The target is a LysR family transcriptional regulator from Acidaminococcus.

Target sequence: MEKDLVETFLTIAKVNNISEASRVLYVSQATVSYRLKQLERQVGAQLVLRQQGSRGTQLTPNGKRLLPLAQSWLSVNMAFENFQPQE

Starting minibinder sequence: SELIPKIAKALKQILEFVFELNPEESAERKEEIEKVIEKIKEIEGKDFETLSQKLEQLESILKQMGKSSAINLFLSFLQQLISKVAKIISQ

A model of the two together, with the target as the first chain:
């Protein structure tokens, strides 16, 4: 999983809206949708419901299960980026 | 300073995720992986050599399993960790 895909998924989950996620991330809605699709391919499961109507965005059961892992994955990557061998 | 505990937490979470997606996977394999993760949690200080050995052990176990997307995701995460830890060891 790449950092951009994980951050995009977590942002969608937080704001429950692809348009709002695109504004938070400073990228196009097309980029948000593309990143979500790539993460779903890597996971092998749909993470976001493809619903019409409310225009809101809801996680699938697998999307809800991915949340804590996505948060921990990001935390590990940040810890590597900030790691100082002398400490 | 909390790198190794964070790694152990993430490994446990991806293990649970993989087995939730693939409930027919071997419980024996899950138990083997859990035991190695517990050994990672027991690592004290900055013993990155032991961490590297345990991560490679996990990779070997996962390579013996089926080729689902979830297992490949776990393998990919492990391979990234192995590479990053090797970089720390080499400085």
């Amino acid at each position: 999983m790449e950092k951009d895909l994980v951050e995009t998924f977590l942002t969608i989950a937080k704001v429950n809206n692809i348009s709002e996620a695109s504004r938070v991330l400073y990228v196009s809605q097309a980029t948000v949708s593309y990143r979500l699709k790539q993460l779903e391919r890597q996971v092998g499961a749909q993470l976001v419901l493809r619903q019409q109507g409310s225009r809101g965005t809801q996680l699938t059961p697998n999307g809800k299960r991915l949340l804590p892992l996505a948060q921990s994955w990001l935390s590990v990557n940040m810890a590597f980026e900030n790691f100082q061998p002398q400490e | 300073s909390e790198l190794i505990p964070k790694i152990a937490k993430a490994l446990k979470q991806i293990l649970e995720f993989v087995f939730e997606l693939n409930p027919e996977e071997s419980a024996e394999r899950k138990e083997e992986i859990e035991k190695v993760i517990e050994k990672i949690k027991e690592i004290e200080g900055k013993d990155f050599e032991t961490l590297s050995q345990k991560l490679e052990q996990l990779e070997s176990i996962l390579k013996q399993m089926g080729k689902s997307s979830a297992i490949n995701l776990f393998l990919s995460f492990l391979q990234q960790l192995i590479s990053k830890v090797a970089k720390i060891i080499s400085q």

Every structure and binding effect described here is a computational prediction, not a measurement.

## Design 1

Is L21M/K46L bad news for the binder's hold on the target?

Result: No, predicted binding is about the same. Binder L21 grazes target V43, A45 and N62, whereas methionine rests against N62. The swap at loop position 46 removes a faint contact with target Q86. The starting sequence remains the best design so far.

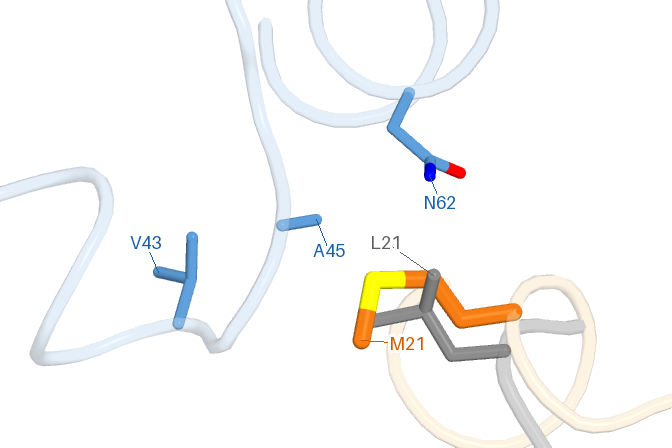
L21M near target V43, A45 and N62, with the old side chain gray, the new one orange and target residues blue. Dashes in these pictures mark polar contacts in a single prediction; the discussion ignores those that don't recur across predictions.

## Design 2

What would you expect K46N to do to binding strength, if anything?

Result: Probably nothing, according to the prediction. Like leucine, asparagine gives up the light touch on target Q86, suggesting that this contact matters little. The swap is not kept.

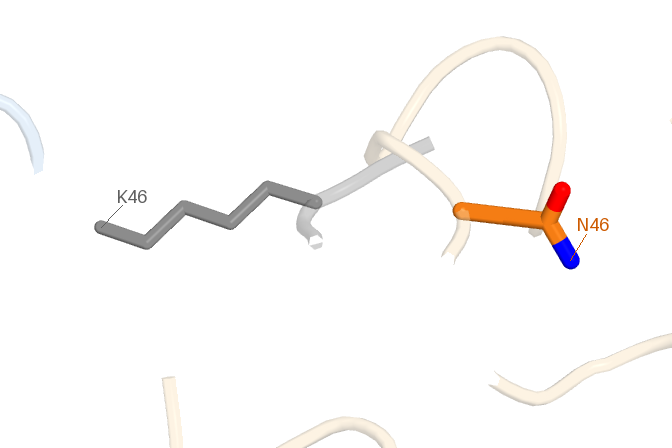
K46N, with the old binder laid onto the new pose and no target residue close enough to draw.

## Design 3

Does K6N make the binder–target association less stable?

Result: Yes, the modelled association is less stable. Binder K6 hydrogen-bonds to target S75 and lies against A79, while asparagine only brushes that patch. It is probably too short to do either job, and K6 stays.

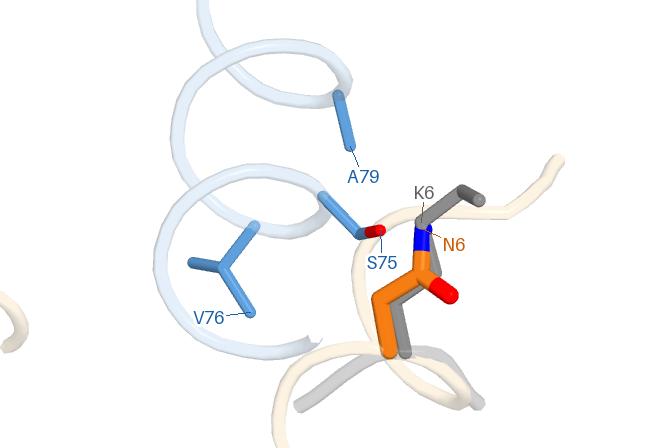
K6N beside target S75, V76 and A79.

## Design 4

Imagine a binder that differs from the best design so far only by Q13H. How would its affinity compare?

Result: Predicted affinity is higher. Binder Q13 sits against target P68 and L69 and hydrogen-bonds to S72. Histidine keeps all of this, adding packing against S72 and a hydrogen bond to the P68 backbone. Its flat ring, with two nitrogens, plausibly suits this partly polar, partly hydrophobic patch. Q13H is carried forward.

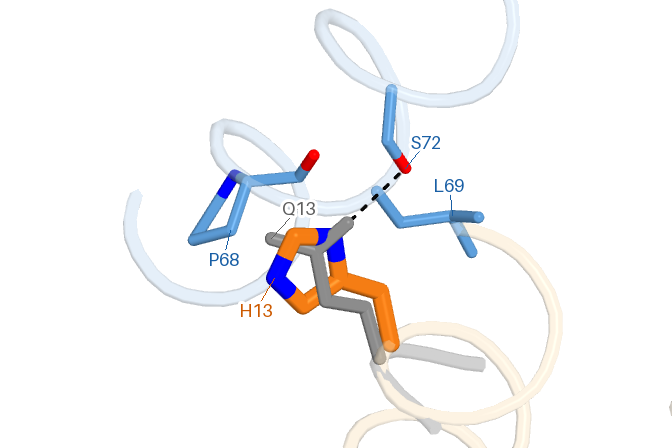
Q13H beside target P68, L69 and S72.

## Design 5

If S69P were made, would you call the binder stronger or weaker?

Result: Neither; computed binding is comparable. Binder S69 has no consistent target contact here, and proline reaches target G44. The added contact brings no evident benefit, and the swap is set aside.

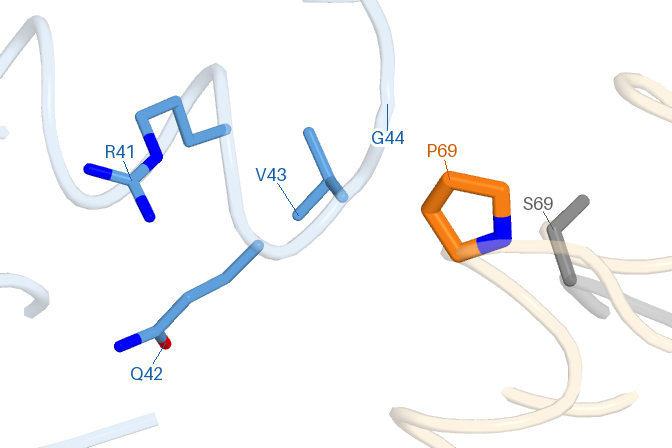
S69P near target R41, Q42, V43 and G44, with the old binder laid onto the new pose.

## Design 6

Is I7N/E20Q bad news for binding?

Result: Yes, predicted binding is far weaker, and both swaps are dropped. Binder I7 nestles against target V76 and F80, and E20 against target R65. The altered binder cannot be placed reliably, so its contacts are unknown. A polar asparagine facing hydrophobic residues is a plausible cause, but neither swap is tested alone.

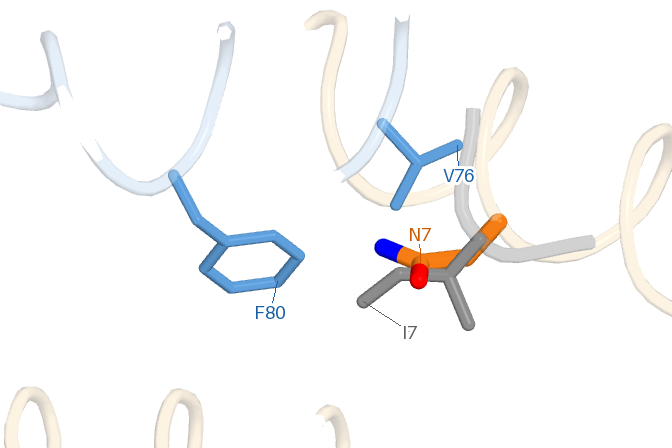
I7N with target V76 and F80.

## Design 7

What effect on binding, if any, would you expect from I14M/E42K?

Result: The pair is predicted to strengthen it. Binder I14 touches target L69 and W73, while methionine keeps only L69. Binder position 42 has no lasting target contact before or after. Elsewhere, binder E20 regains a salt bridge with target R65, while other contacts come and go. These changes do not clearly explain the gain, and neither swap can take sole credit. Both are carried forward with Q13H.

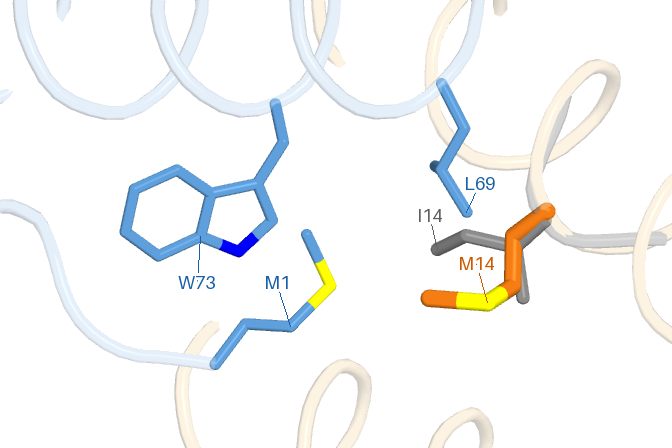
I14M among target M1, L69 and W73.

## Design 8

Does A10K/F17H make the association less stable?

Result: Yes, the computed association is much less stable. Binder F17 fits against target V43, R65, L66 and L69. Histidine loses V43 and L66, instead touching P68 and L69 and hydrogen-bonding to the R65 backbone. Binder position 10 moves from target S72 to V76, and the whole binder shifts. Added bulk at 10 or lost hydrophobic contact at 17 could be responsible. Neither swap is kept.

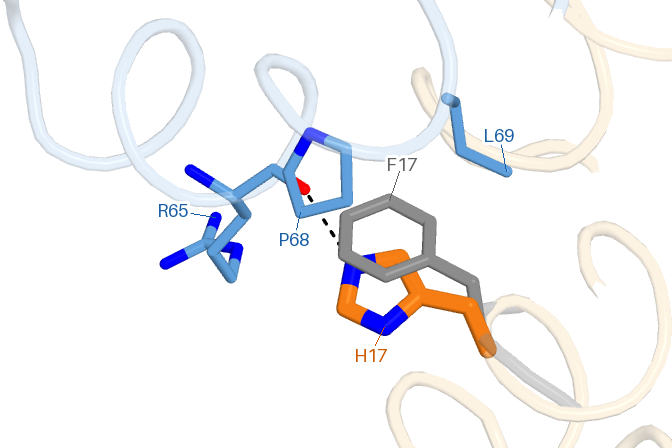
F17H near target R65, P68 and L69, with the old binder laid onto the new pose.

## Design 9

Picture the best design so far with only K6H/A70M added. How would its affinity compare?

Result: Predicted affinity is far lower, so the pair is discarded. Binder H6 lies against target V76 and A79 but lacks lysine's hydrogen bond to S75. Binder M70 makes fuller contact with target V43 than alanine does. The missing bond echoes K6N and may contribute, although methionine could share the blame.

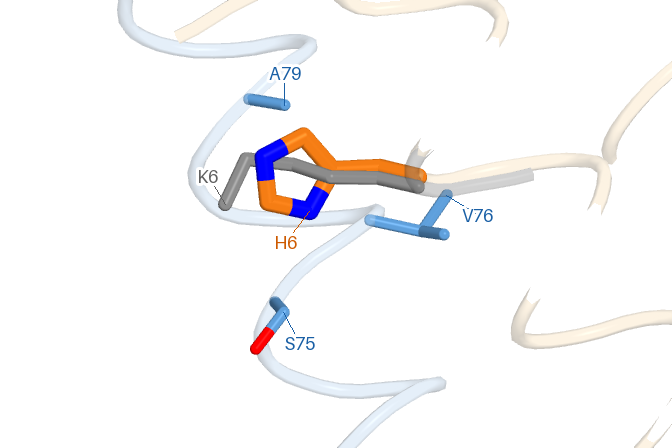
K6H beside target S75, V76 and A79.

## Design 10

Would A10K/S69P give a stronger or weaker binder?

Result: Much weaker, by prediction. Binder position 10 again trades target S72 for V76, and P69 meets target A45 as the binder moves. Binder I7 loses target V76, and binder H13 loses target P68. Since S69P alone changes little in Design 5, suspicion falls on lysine. Neither swap is retained.

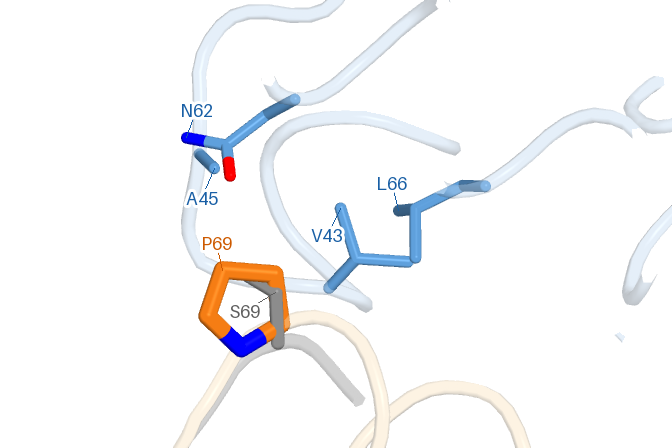
S69P near target V43, A45, N62 and L66, with the old binder laid onto the new pose.

## Design 11

Is S69P/F77S bad news for binding?

Result: No, the prediction is neither good nor bad. Binder P69 settles against target G44. Binder S77 retains phenylalanine's contact with target W73 and adds a hydrogen bond to the backbone of target M1. Binder L81 also reaches W73, perhaps making up for the lost ring. The pair is not adopted.

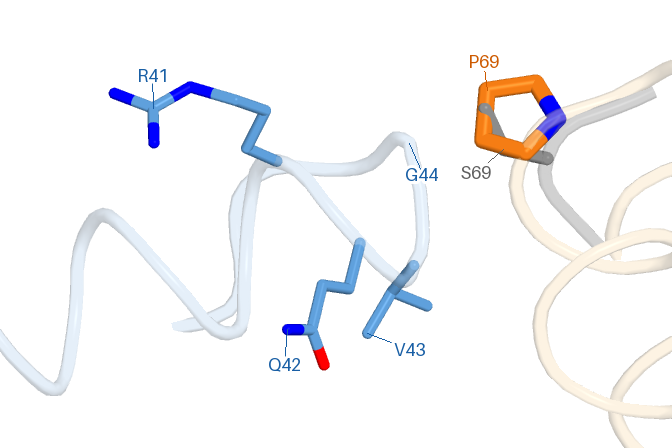
S69P beside target R41, Q42, V43 and G44.

## Design 12

What, if anything, should L21T do to binding strength?

Result: Probably nothing; modelled binding is similar. Of leucine's glancing contacts with target V43, A45 and N62, threonine retains only the last. The salt bridge between binder E20 and target R65 also disappears, apparently at little cost. Binder L21 stays.

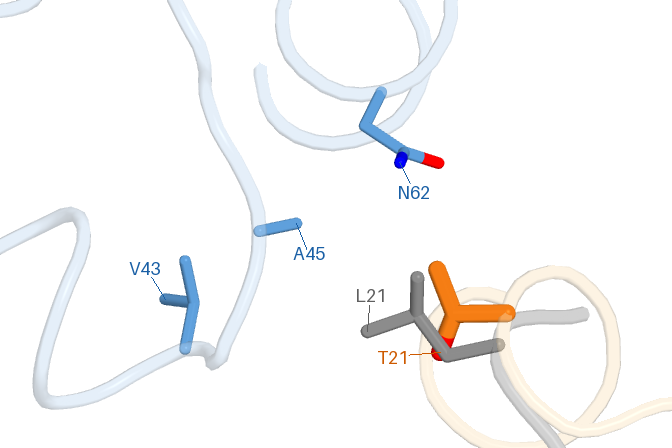
L21T near target V43, A45 and N62.

## Design 13

Does S69P alone destabilize the association, now that I14M/E42K is present?

Result: No, predicted stability is about the same. Serine skims target residues R41 through G44, while proline rests on G44. This spot seems to accept either, and serine remains.

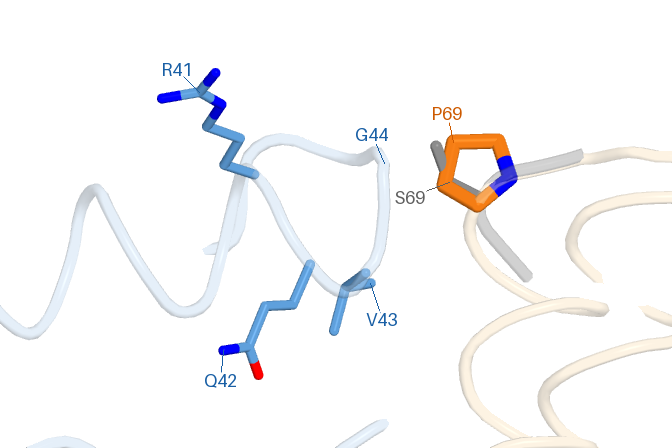
S69P with target R41, Q42, V43 and G44.

## Design 14

Suppose A10K is the only change to the best design so far. How would affinity compare?

Result: Computed affinity is far lower. Binder A10 tucks against target S72, whereas lysine reaches target V76 and hydrogen-bonds to S75. The binder shifts, breaking the hydrogen bonds from its K6 to target S75 and from its H13 to the target P68 backbone. All three designs containing A10K move and fare much worse, suggesting that lysine is too large for this space. Alanine stays.

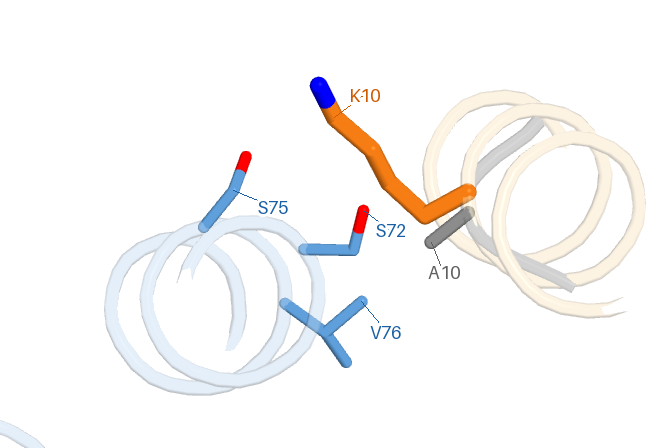
A10K near target S72, S75 and V76, with the old binder laid onto the new pose.

## Design 15

With L3Y/V85I, would you call the binder stronger or weaker?

Result: Weaker, as modelled. Binder L3 lies against target A79, F80 and F83, but tyrosine only grazes A79. Binder K6 also loses target S75 and A79. Binder position 85 touches target F80 either way, so the bulkier, more polar tyrosine is the likelier cause, though it is not isolated. Both swaps are dropped.

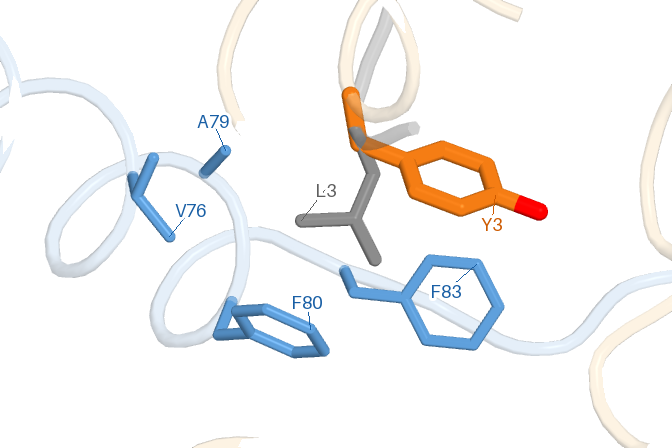
L3Y beside target V76, A79, F80 and F83.

## Design 16

Does E20D/K84A spell bad news for binding?

Result: No, predicted binding hardly changes. The shorter binder D20 still touches target R65 but loses the salt bridge, again suggesting that it is dispensable. Binder A84, like lysine, contacts target F80. Neither swap is kept.

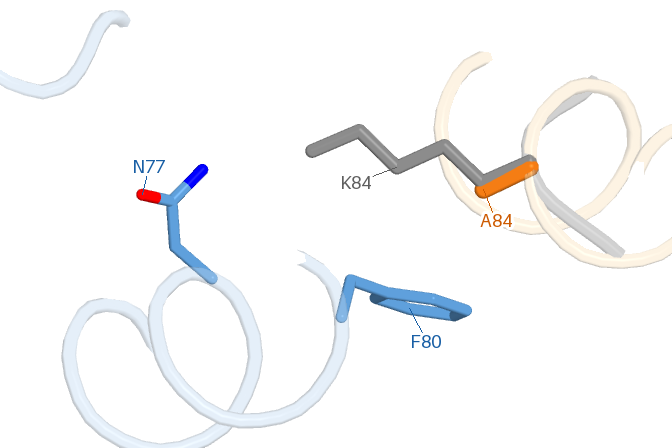
K84A near target N77 and F80.

## Design 17

What would you expect V85T to do to binding?

Result: Probably nothing, the prediction says. Threonine is close to valine in size but more polar, and its contact with target F80 is fainter. Other binder residues surround that ring, which may explain the tolerance. Valine remains.

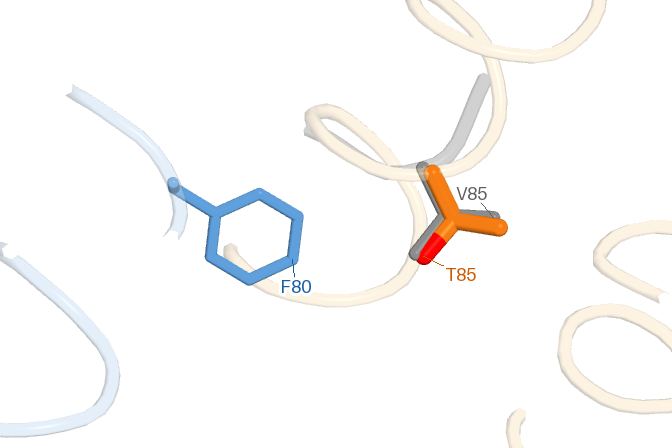
V85T beside target F80.

## Design 18

Does L73V make the complex less stable?

Result: No, computed stability is about the same. Valine preserves leucine's contacts with target M1 and V43 and adds Q42. A smaller hydrophobic side chain seems sufficient, but the swap is not adopted.

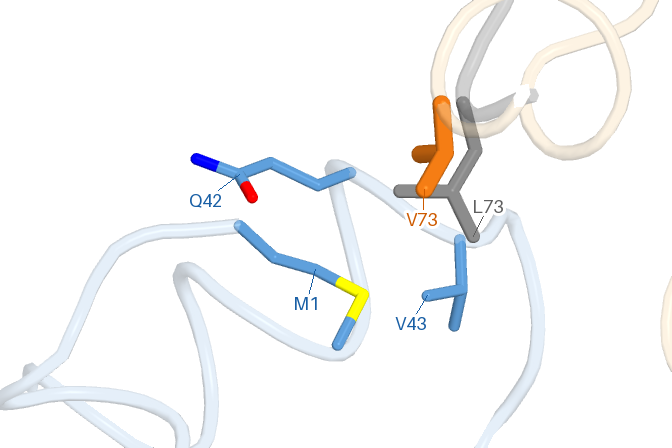
L73V among target M1, Q42 and V43.

## Design 19

Imagine changing the best design so far only by K84S. How would its affinity compare?

Result: Predicted affinity is roughly unchanged. Serine touches target F80, as lysine and alanine do, so neither length nor charge appears necessary here. Lysine stays.

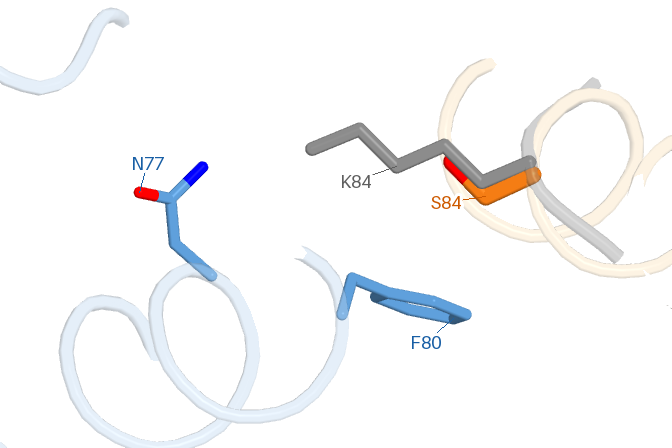
K84S near target N77 and F80.

## What the predictions favor

The best design overall carries Q13H/I14M/E42K. It is predicted to bind better than the starting sequence, and its interface is modelled with confidence.

Final sequence: SELIPKIAKALKHMLEFVFELNPEESAERKEEIEKVIEKIKKIEGKDFETLSQKLEQLESILKQMGKSSAINLFLSFLQQLISKVAKIISQ

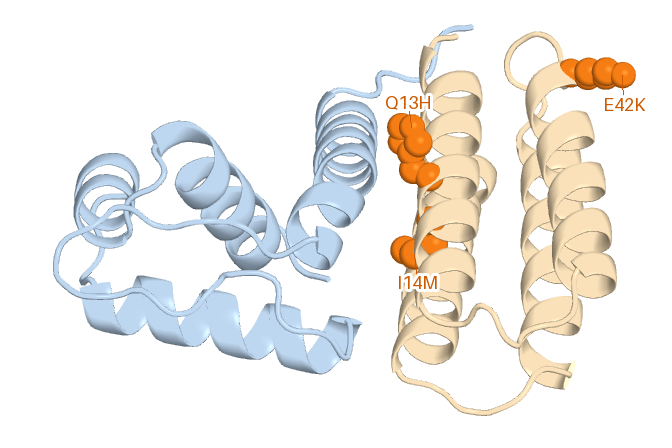
The final complex, with the target pale blue, the binder pale orange and the Q13H/I14M/E42K side chains as orange spheres.

The predictions are most sensitive to the binder's first helix. They favor a long hydrogen-bond donor, K6, reaching target S75; a small residue, A10, against target S72; and a polar ring, H13, linking target S72 to the P68 backbone. They also appear to favor hydrophobic binder residues L3 and I7 around target F80, and binder F17 near target V43 and L66, although that evidence comes from paired swaps. Binder M14 and K42 are supported only together.

The binder's fourth helix supplies further packing, from target V43 to W73, F80 and F83, and is more forgiving. Swaps at its positions 69, 73, 77, 84 and 85 can leave predicted binding about the same, as can those at binder positions 20, 21 and 46. The predictions argue against crowding binder position 10 or giving up the hydrogen bond at position 6 and, less certainly, against more polar side chains at positions 3, 7 and 17.